Q: A methionine on a loop of the target, a ribosomal protein from the Patescibacteria group, lies against both CDR2 and CDR3 of a nanobody. What can mutations teach about the site around it?

The target: MKPKAKKAVKKKVTPKTKVRSKKYQEARKKVDRKRLYSLPEAIKLAQETSISKFNGSIEVHLVVKETGLKGGIKFPHPTGKQTKIAIANEALLKKIEQGKIDFDLLLATPAMMPKLTKYAKILGPKGLMPNPKAGTITDKPEETAKKMAGKTQFKTEVKAPLIHLVIGQVNSKPQELEANFKILIETVGINKINKAIITSTMGPGIKVDLTSI

The starting nanobody: QVQLVESGGGLVQAGGSLRLSCAASGNIFSYKAMGWYRQTPGSQRELVATIRLGDSNFAGNTNYVDSVKGRFTISGDNAKNTVYLQMSSLKPEDTAVYYCNLRTKPNEDGEPDEYWGQGTQVTVSS

This is the structural model for those sequences.
Amino acid sequence: MKPKAKKAVKKKVTPKTKVRSKKYQEARKKVDRKRLYSLPEAIKLAQETSISKFNGSIEVHLVVKETGLKGGIKFPHPTGKQTKIAIANEALLKKIEQGKIDFDLLLATPAMMPKLTKYAKILGPKGLMPNPKAGTITDKPEETAKKMAGKTQFKTEVKAPLIHLVIGQVNSKPQELEANFKILIETVGINKINKAIITSTMGPGIKVDLTSI
Amino acid sequence: QVQLVESGGGLVQAGGSLRLSCAASGNIFSYKAMGWYRQTPGSQRELVATIRLGDSNFAGNTNYVDSVKGRFTISGDNAKNTVYLQMSSLKPEDTAVYYCNLRTKPNEDGEPDEYWGQGTQVTVSS
Repeated sequence: MKPKAKKAVKKKVTPKTKVRSKKYQEARKKVDRKRLYSLPEAIKLAQETSISKFNGSIEVHLVVKETGLKGGIKFPHPTGKQTKIAIANEALLKKIEQGKIDFDLLLATPAMMPKLTKYAKILGPKGLMPNPKAGTITDKPEETAKKMAGKTQFKTEVKAPLIHLVIGQVNSKPQELEANFKILIETVGINKINKAIITSTMGPGIKVDLTSI
Repeated sequence: QVQLVESGGGLVQAGGSLRLSCAASGNIFSYKAMGWYRQTPGSQRELVATIRLGDSNFAGNTNYVDSVKGRFTISGDNAKNTVYLQMSSLKPEDTAVYYCNLRTKPNEDGEPDEYWGQGTQVTVSS
């Protein structure tokens, strides 16, 4: 009698897989991953490689030379995303205490700062604590909010030299996206930028040739 | 590095509801979006819903395939690194393996990485 017991020594496996969706795979085939595209080409391709029928965002991702870069940009054309600016007051402090943080920028008077210090463990890691260098501690918070309204804030990631920003929507006019992109590059400073990538929300990344800017 | 764990699948009658959960291990601040895909045997995975990530919170931009609009809701909990898919008014054609997806922001070569969970079966009986 010959025992032919083939034990399926199966292994536990639920690893993450790198299976991309069919629509992403089709979009990716339109992009040469090793090529740098001129700005007009990159924008057109980003719009064409959007894999959803939704009017998604057009985003720019910058590889920069150092962390800690931050600032504000007034784009010449609407991006479809607005910076939510809040002014610290007693009602807002109660919301912060409850963990309700739905703003992108927090302004405070010097008089309010002692009360905000109690919430530094909540606000600090999110980069939301007002500080003098950012101009977010101000005697005139309403005026400062108006001045910052219509500006998009950018900053590097905390631990990586990467900036990510929305510059428009998939259905935006290409010329508007180009203008917004150029202002972004000028504001950050082209000498601080190693690479620029344009993408739609779910689409492939498209490398931009910055020497033509 | 990132692991995605789905839960909440199962058998449900048509018209019923399920809530899928997907917990991501690790810091999600470098990520661009999370979402749900589904797959039936012999087919490619198809997008069901996505939610954009912000720097420190879910950005709230959500998208749905037409066949689930008004029935499914995607949401996120930043503190738990978890995305949910609330499914209501389920139909037999919603039967599939549901996969959680996490997409990174583009790397230095312009290529995003994607991470997938193991999948959770949803079966809708008539």

A: That residue is Met202, numbering each chain sequentially rather than by an antibody scheme. Every structure and binding outcome here is a computed prediction, not a measurement. Mutated residues belong to the binder, and the partners they touch to the target. Each trial alters the baseline, the best design so far.

Q: In CDR3, Pro106 rests on target His61, and Glu111 forms salt bridges with Arg20, Arg28 and Arg33. Verdict on P106L with E111Q?

A: Highly detrimental, by prediction, with no reliable pose. Glutamine gives up the charge that suits those arginines, though losing proline's rigidity may matter too.

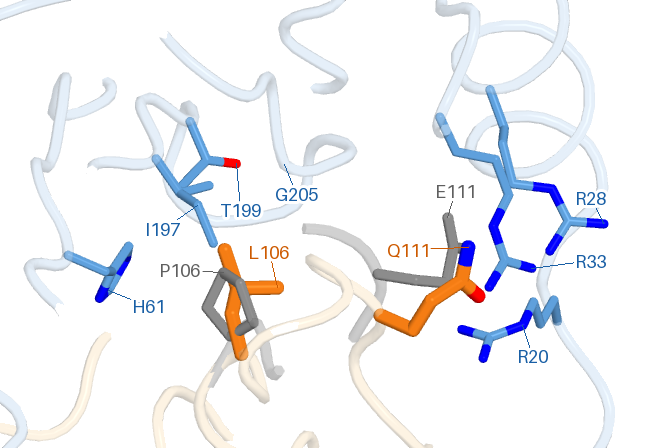
E111Q and P106L near target Arg20, Arg28, Arg33 and His61, with old side chains gray, new ones orange and target residues blue. These views use one predicted model apiece and draw its polar contacts as dashes; the description keeps to bonds found in a majority of the models.

Q: CDR3's Glu108 touches Val63 and hydrogen-bonds through its backbone to Lys195, as Pro112 does to Arg20. Tell me if E108R with P112R compromises predicted binding.

A: Yes, predicted binding is compromised, and the pose is uncertain. Added positive charge probably clashes with this basic surface.

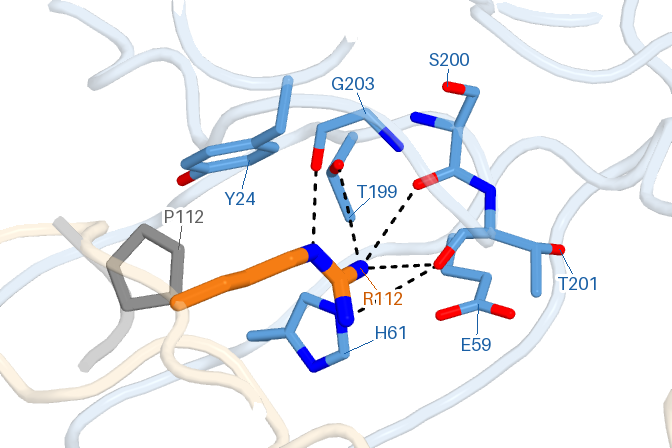
P112R near target Tyr24, Glu59 and His61.

Q: CDR2's Ser56 grazes Lys126, and CDR3's Gly110 bonds backbone to backbone with Gly205. Is the S56R, G110A variant predicted to bind weaker than the baseline, or stronger?

A: Weaker, most likely; no convincing pose emerges from the prediction. The loop may need glycine's flexibility, or the arginine may repel target Lys126.

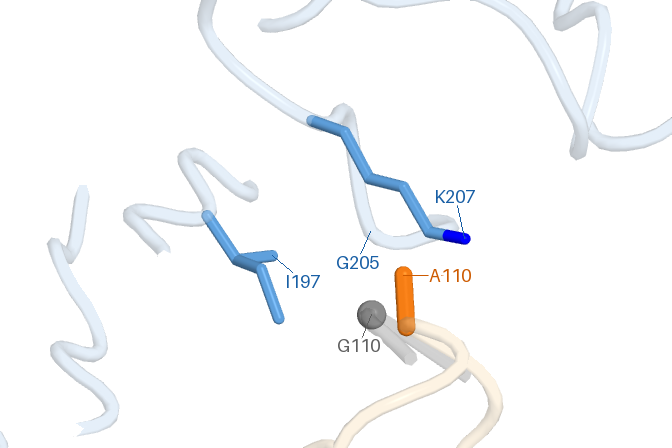
G110A near target Ile197, Gly205 and Lys207.

Q: CDR3's Arg103 lies against Tyr24 and Met202, bonding to the backbone of Met202 and Gly203, while Pro112 bonds to Arg20. Tell me whether R103H with P112V gains or loses predicted affinity.

A: It gains predicted affinity and becomes the baseline. His103 keeps Tyr24 and Met202; Val112 touches Tyr24 and Pro204, its backbone bonding to Tyr24. Framework Leu47 also reaches target Phe54. This greasy patch seems to welcome uncharged side chains, though neither mutation can be credited alone.

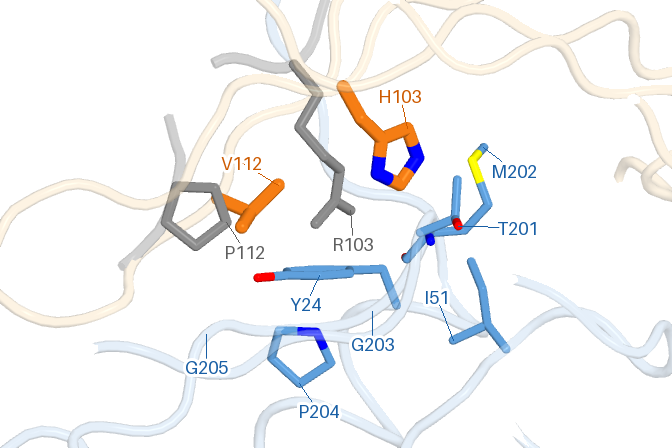
R103H and P112V near target Tyr24, Met202 and Pro204.

Q: CDR1's Lys32 bonds to the backbone of Ser200, Thr201 and Gly203, and Gly110 to that of Gly205. Is modelled binding better after K32Q with G110N, or not?

A: It's predicted to be worse. The pose shifts, Gln32 turns to His61, and Asn110 touches Gly205 and Lys207. Losing the lysine's backbone bonds plausibly loosens the hold.

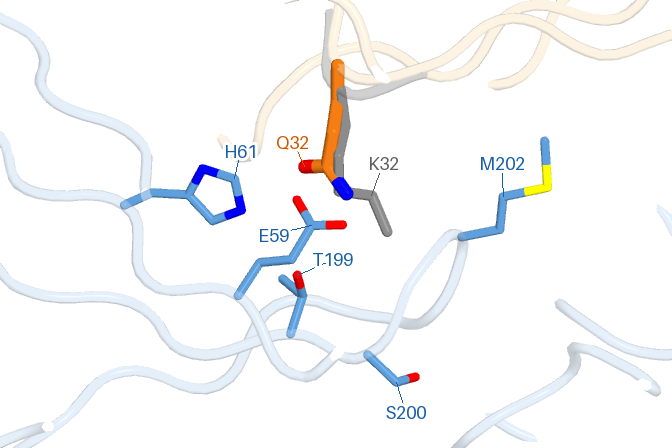
K32Q near target Glu59, His61 and Ser200, with the old binder laid onto the new pose.

Q: CDR2's Phe58 has no lasting contact, and Pro106 sits on His61 and Ile197. Verdict on F58Y with P106F?

A: Detrimental in the model. Tyr58 stays unengaged. Phe106 adds Thr199 and Gly205, but the pose moves and binder Val112 loses its bond to Tyr24. The bulkier ring may displace the loop.

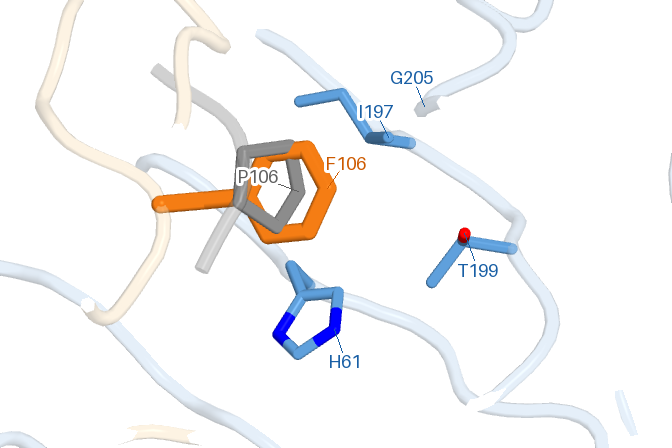
P106F near target His61, Ile197, Thr199 and Gly205.

Q: In CDR3, Asp109 brushes Arg33 and Lys207, while Glu114 touches Arg20 and hydrogen-bonds to Ser21. Tell me if D109L with E114D compromises computed binding.

A: Yes, severely, the predictions say, leaving no dependable pose. Aspartate may be too short for Ser21, and leucine removes an acid near basic residues.

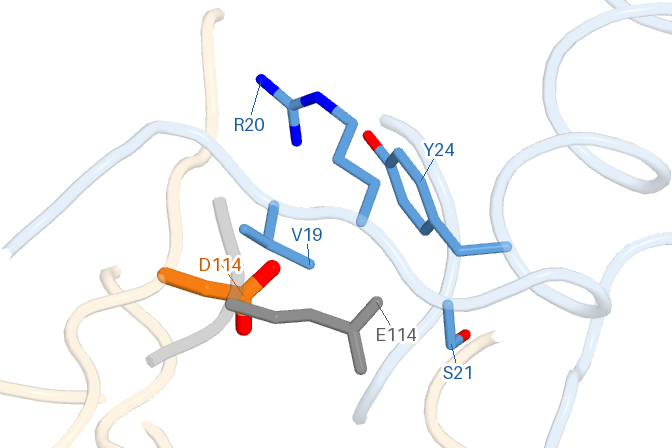
E114D near target Arg20, Ser21 and Tyr24.

Q: CDR2's Asn57 only skims Asp104, and Glu114 holds Ser21. Would N57D with E114D be expected to bind weaker, or stronger?

A: Much weaker, the predictions suggest, again without a settled pose. The shared E114D hints that length matters there, although Asp57 could also repel target Asp104.

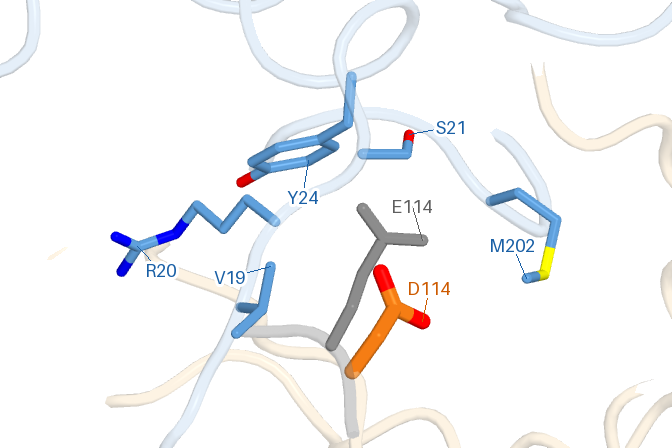
E114D near target Arg20, Ser21 and Met202.

Q: In CDR2, Thr50 contacts Met202, and Arg52 touches Val166 close to the like-charged Lys81. Tell me whether T50G with R52K gains or loses modelled affinity.

A: It loses predicted affinity. Lys52 makes a salt bridge with Glu59, but Gly50 leaves Met202 and scarcely reaches Phe54. The bridge perhaps cannot repay the lost packing.

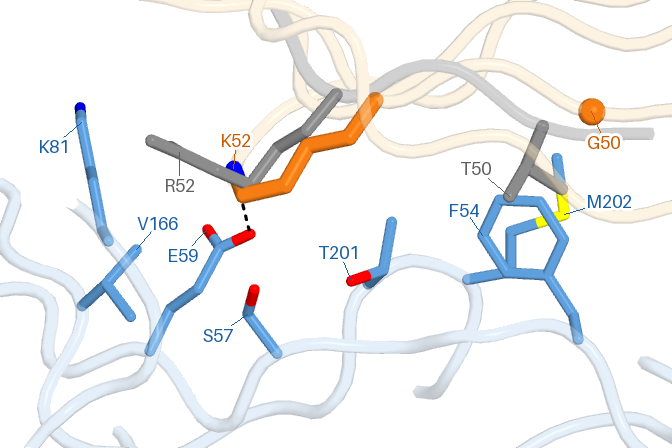
R52K and T50G near target Phe54, Glu59, Val166 and Met202.

Q: Ser56 now has no steady partner, and Glu114 engages Arg20 and Ser21. Is predicted binding better after S56E with E114Q?

A: No, it's modelled as worse. Glu56 hardly meets Val158. Gln114 bonds to the backbone of Val19 and Ser21 but loses Arg20 and the Ser21 side chain, so charge may matter alongside length.

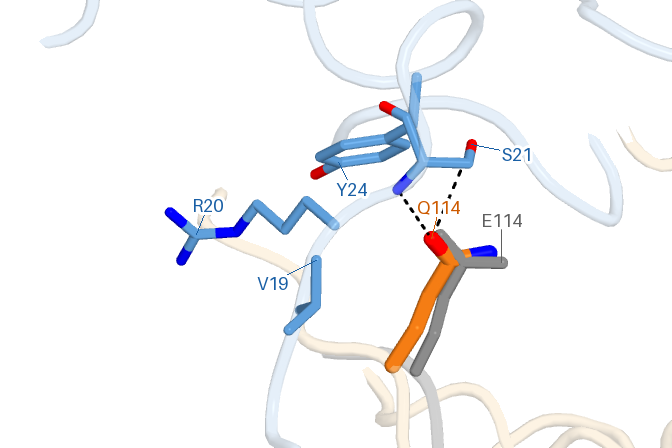
E114Q near target Val19, Arg20 and Ser21.

Q: Arg52 leans on Val166, and CDR3's Asp113 forms salt bridges with Lys18 and Arg20. Verdict on R52P with D113E?

A: Predicted to be detrimental. Pro52 loses contact, and Glu113 keeps only Arg20. Either loss could be responsible, and proline may also distort CDR2.

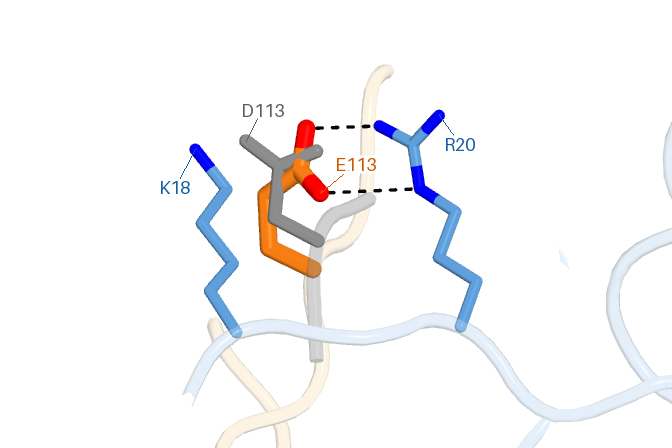
D113E near target Lys18 and Arg20.

Q: Phe58 touches nothing steadily, while CDR3's Lys105 pairs with Glu157 and touches His164. Tell me if F58Y with K105R compromises modelled binding.

A: It doesn't; it strengthens predicted binding, and both mutations carry forward. Arg105 keeps those contacts, hydrogen-bonds to His164 and reaches His61. Its broad guanidinium plausibly suits the histidines, but the still unengaged Tyr58 could contribute indirectly.

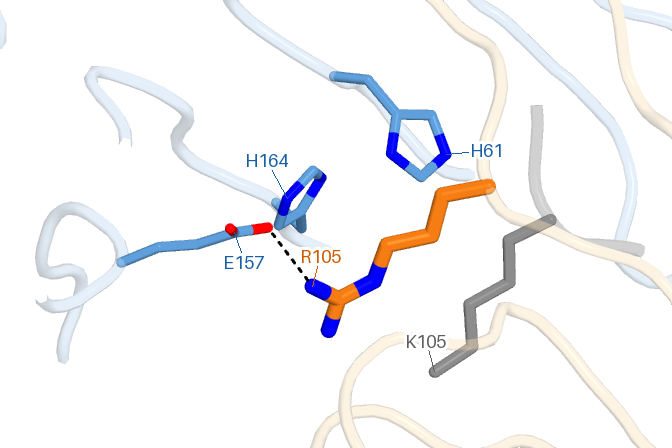
K105R near target His61, Glu157 and His164.

Q: CDR3's Asn101 grazes Met202, and Pro106 rests on His61 and Ile197. Is N101Y with P106F predicted to bind weaker, or stronger?

A: Far weaker, by prediction. Tyr101 meets Met202 and Phe106 keeps proline's partners, but the pose shifts and binder Lys32 loses its bonds to Ser200 and Thr201. Again, extra bulk seems to unseat the binder.

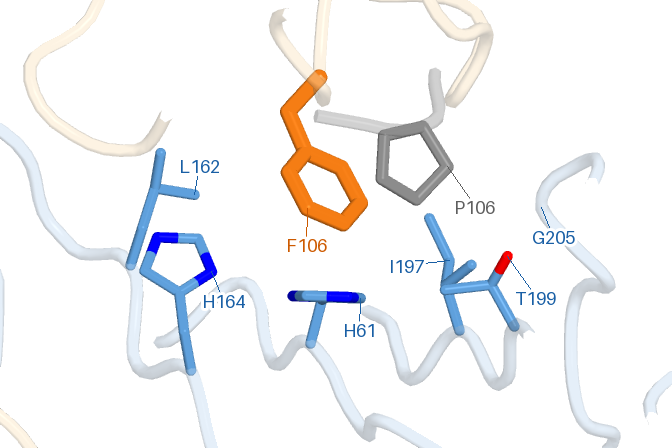
P106F near target His61, His164 and Ile197.

Q: Asn57 has no stable contact, and His103 touches Tyr24 and Met202, bonding to the latter's backbone. Tell me whether N57V with H103F gains or loses predicted affinity.

A: It gains computed affinity, making this the baseline. Phe103 gives up the hydrogen bond but adds Ile51, while Val57 stays free. A nonpolar ring probably suits this hydrophobic cluster, though its effect isn't isolated.

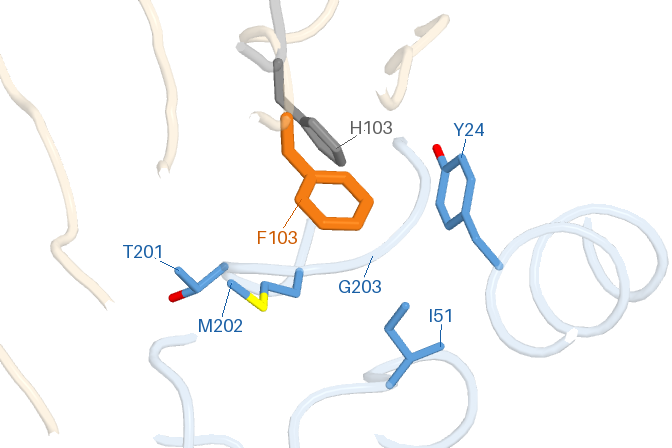
H103F near target Tyr24, Ile51 and Met202.

Q: Arg52 lies along Val166 and Thr201, while Glu114 bonds to Ser21 and touches Tyr24. Is computed binding better after R52Y with E114K?

A: No, it's expected to be far worse, with no trustworthy pose. Lys114 reverses the charge near target Arg20, and tyrosine may fit poorly where a flexible arginine lay.

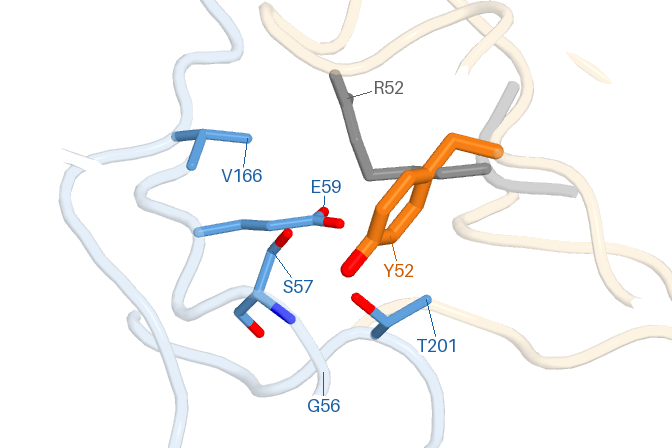
R52Y near target Glu59, Val166 and Thr201, with the variant laid onto the earlier design's pose.

Q: Tyr58 has no regular partner, and Phe103 nestles among Tyr24, Ile51 and Met202. Verdict on Y58L with F103D?

A: Strongly detrimental, by prediction, and the pose is unresolved. Burying a carboxylate among hydrophobic residues is the likelier cost, though Leu58 may share the blame.

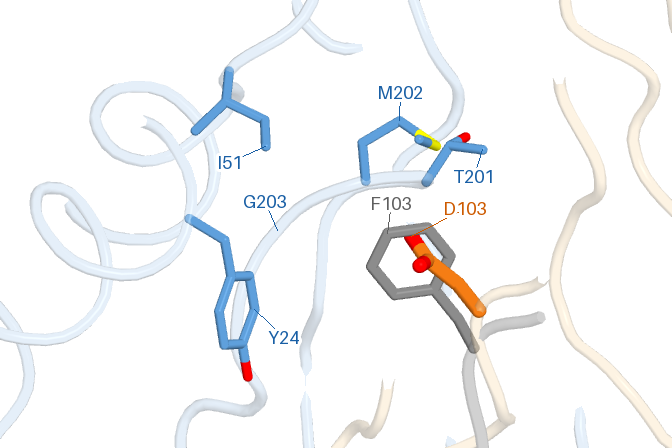
F103D near target Tyr24, Ile51 and Met202.

Q: CDR2's Gly54 makes no steady contact, and Glu111 pairs with Arg28 and Arg33. Tell me if G54L with E111D is expected to compromise binding.

A: No, predicted binding is about the same, and the baseline stays. Leu54 reaches Glu59 and His164, while Asp111 keeps only Arg33. The gain and loss may cancel, or both may be minor.

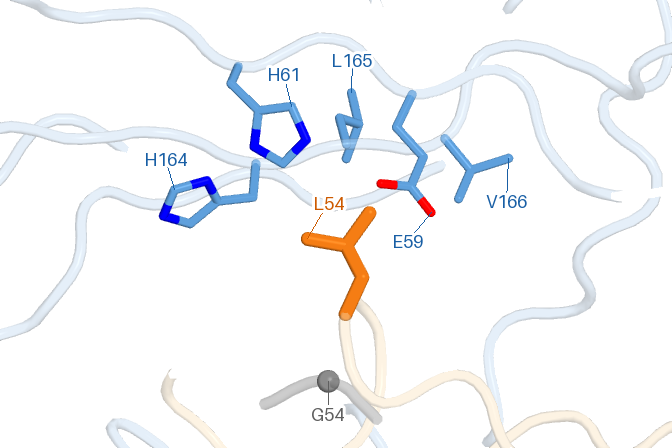
G54L near target Glu59 and His164, with the old binder laid onto the new pose.

Q: Thr50 touches Phe54 and Met202, and Gly110 just brushes Ile197, Gly205 and Lys207. Would T50H with G110Y be expected to bind weaker, or stronger?

A: Weaker, most likely, as modelled. His50 adds Thr201, and Tyr110 settles on Lys195, Ile197 and Lys207. Those contacts don't explain the decline; loop strain from replacing glycine is one possibility.

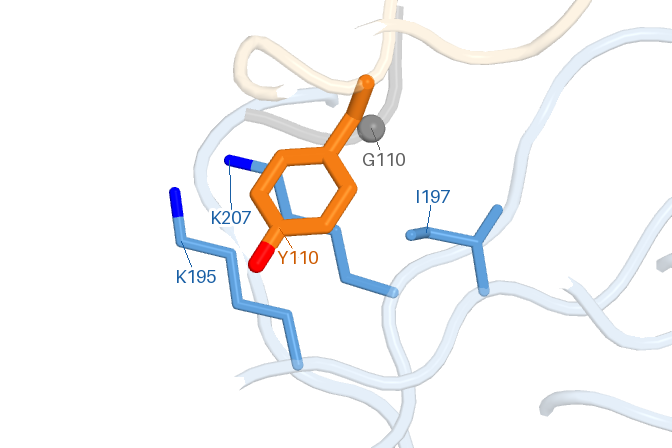
G110Y near target Lys195, Ile197 and Lys207.

Q: Which design comes out best?

A: The one carrying N57V, F58Y, R103F, K105R and P112V. It is predicted to bind far better than the start, with moderate confidence in its interface.

Its sequence: QVQLVESGGGLVQAGGSLRLSCAASGNIFSYKAMGWYRQTPGSQRELVATIRLGDSVYAGNTNYVDSVKGRFTISGDNAKNTVYLQMSSLKPEDTAVYYCNLFTRPNEDGEVDEYWGQGTQVTVSS

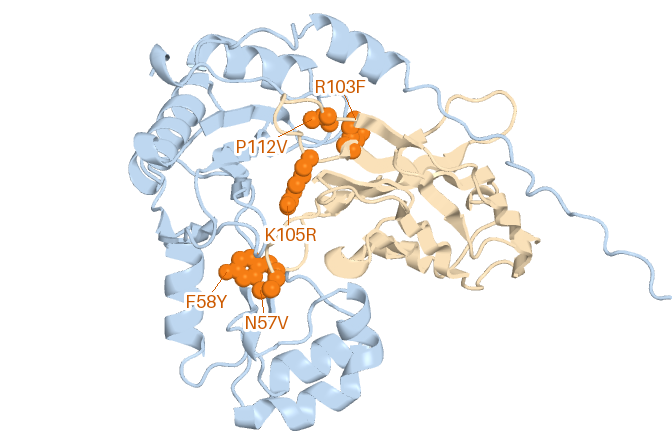
The final complex, target pale blue and binder pale orange, with side chains that differ from the start as orange spheres.

Q: What does this target want from a binder?

A: The predictions favor a hydrophobic center: binder Phe103 against target Tyr24, Ile51 and Met202, Val112 by Pro204, and Leu47 and Thr50 on Phe54. Around it, they favor Lys32 bonding to the target backbone near Thr201, Arg52 along Val166, and Arg105 by Glu157 and His164. The target's basic stretch suits acids at binder positions 111 and 113, with a full-length glutamate at 114 reaching Ser21.

They disfavor variants that put an acid at binder position 103, add positive charge at 108, 112 or 114, or replace Pro106 or Gly110 with something larger. Because the mutations come in pairs, each single-position preference remains an inference.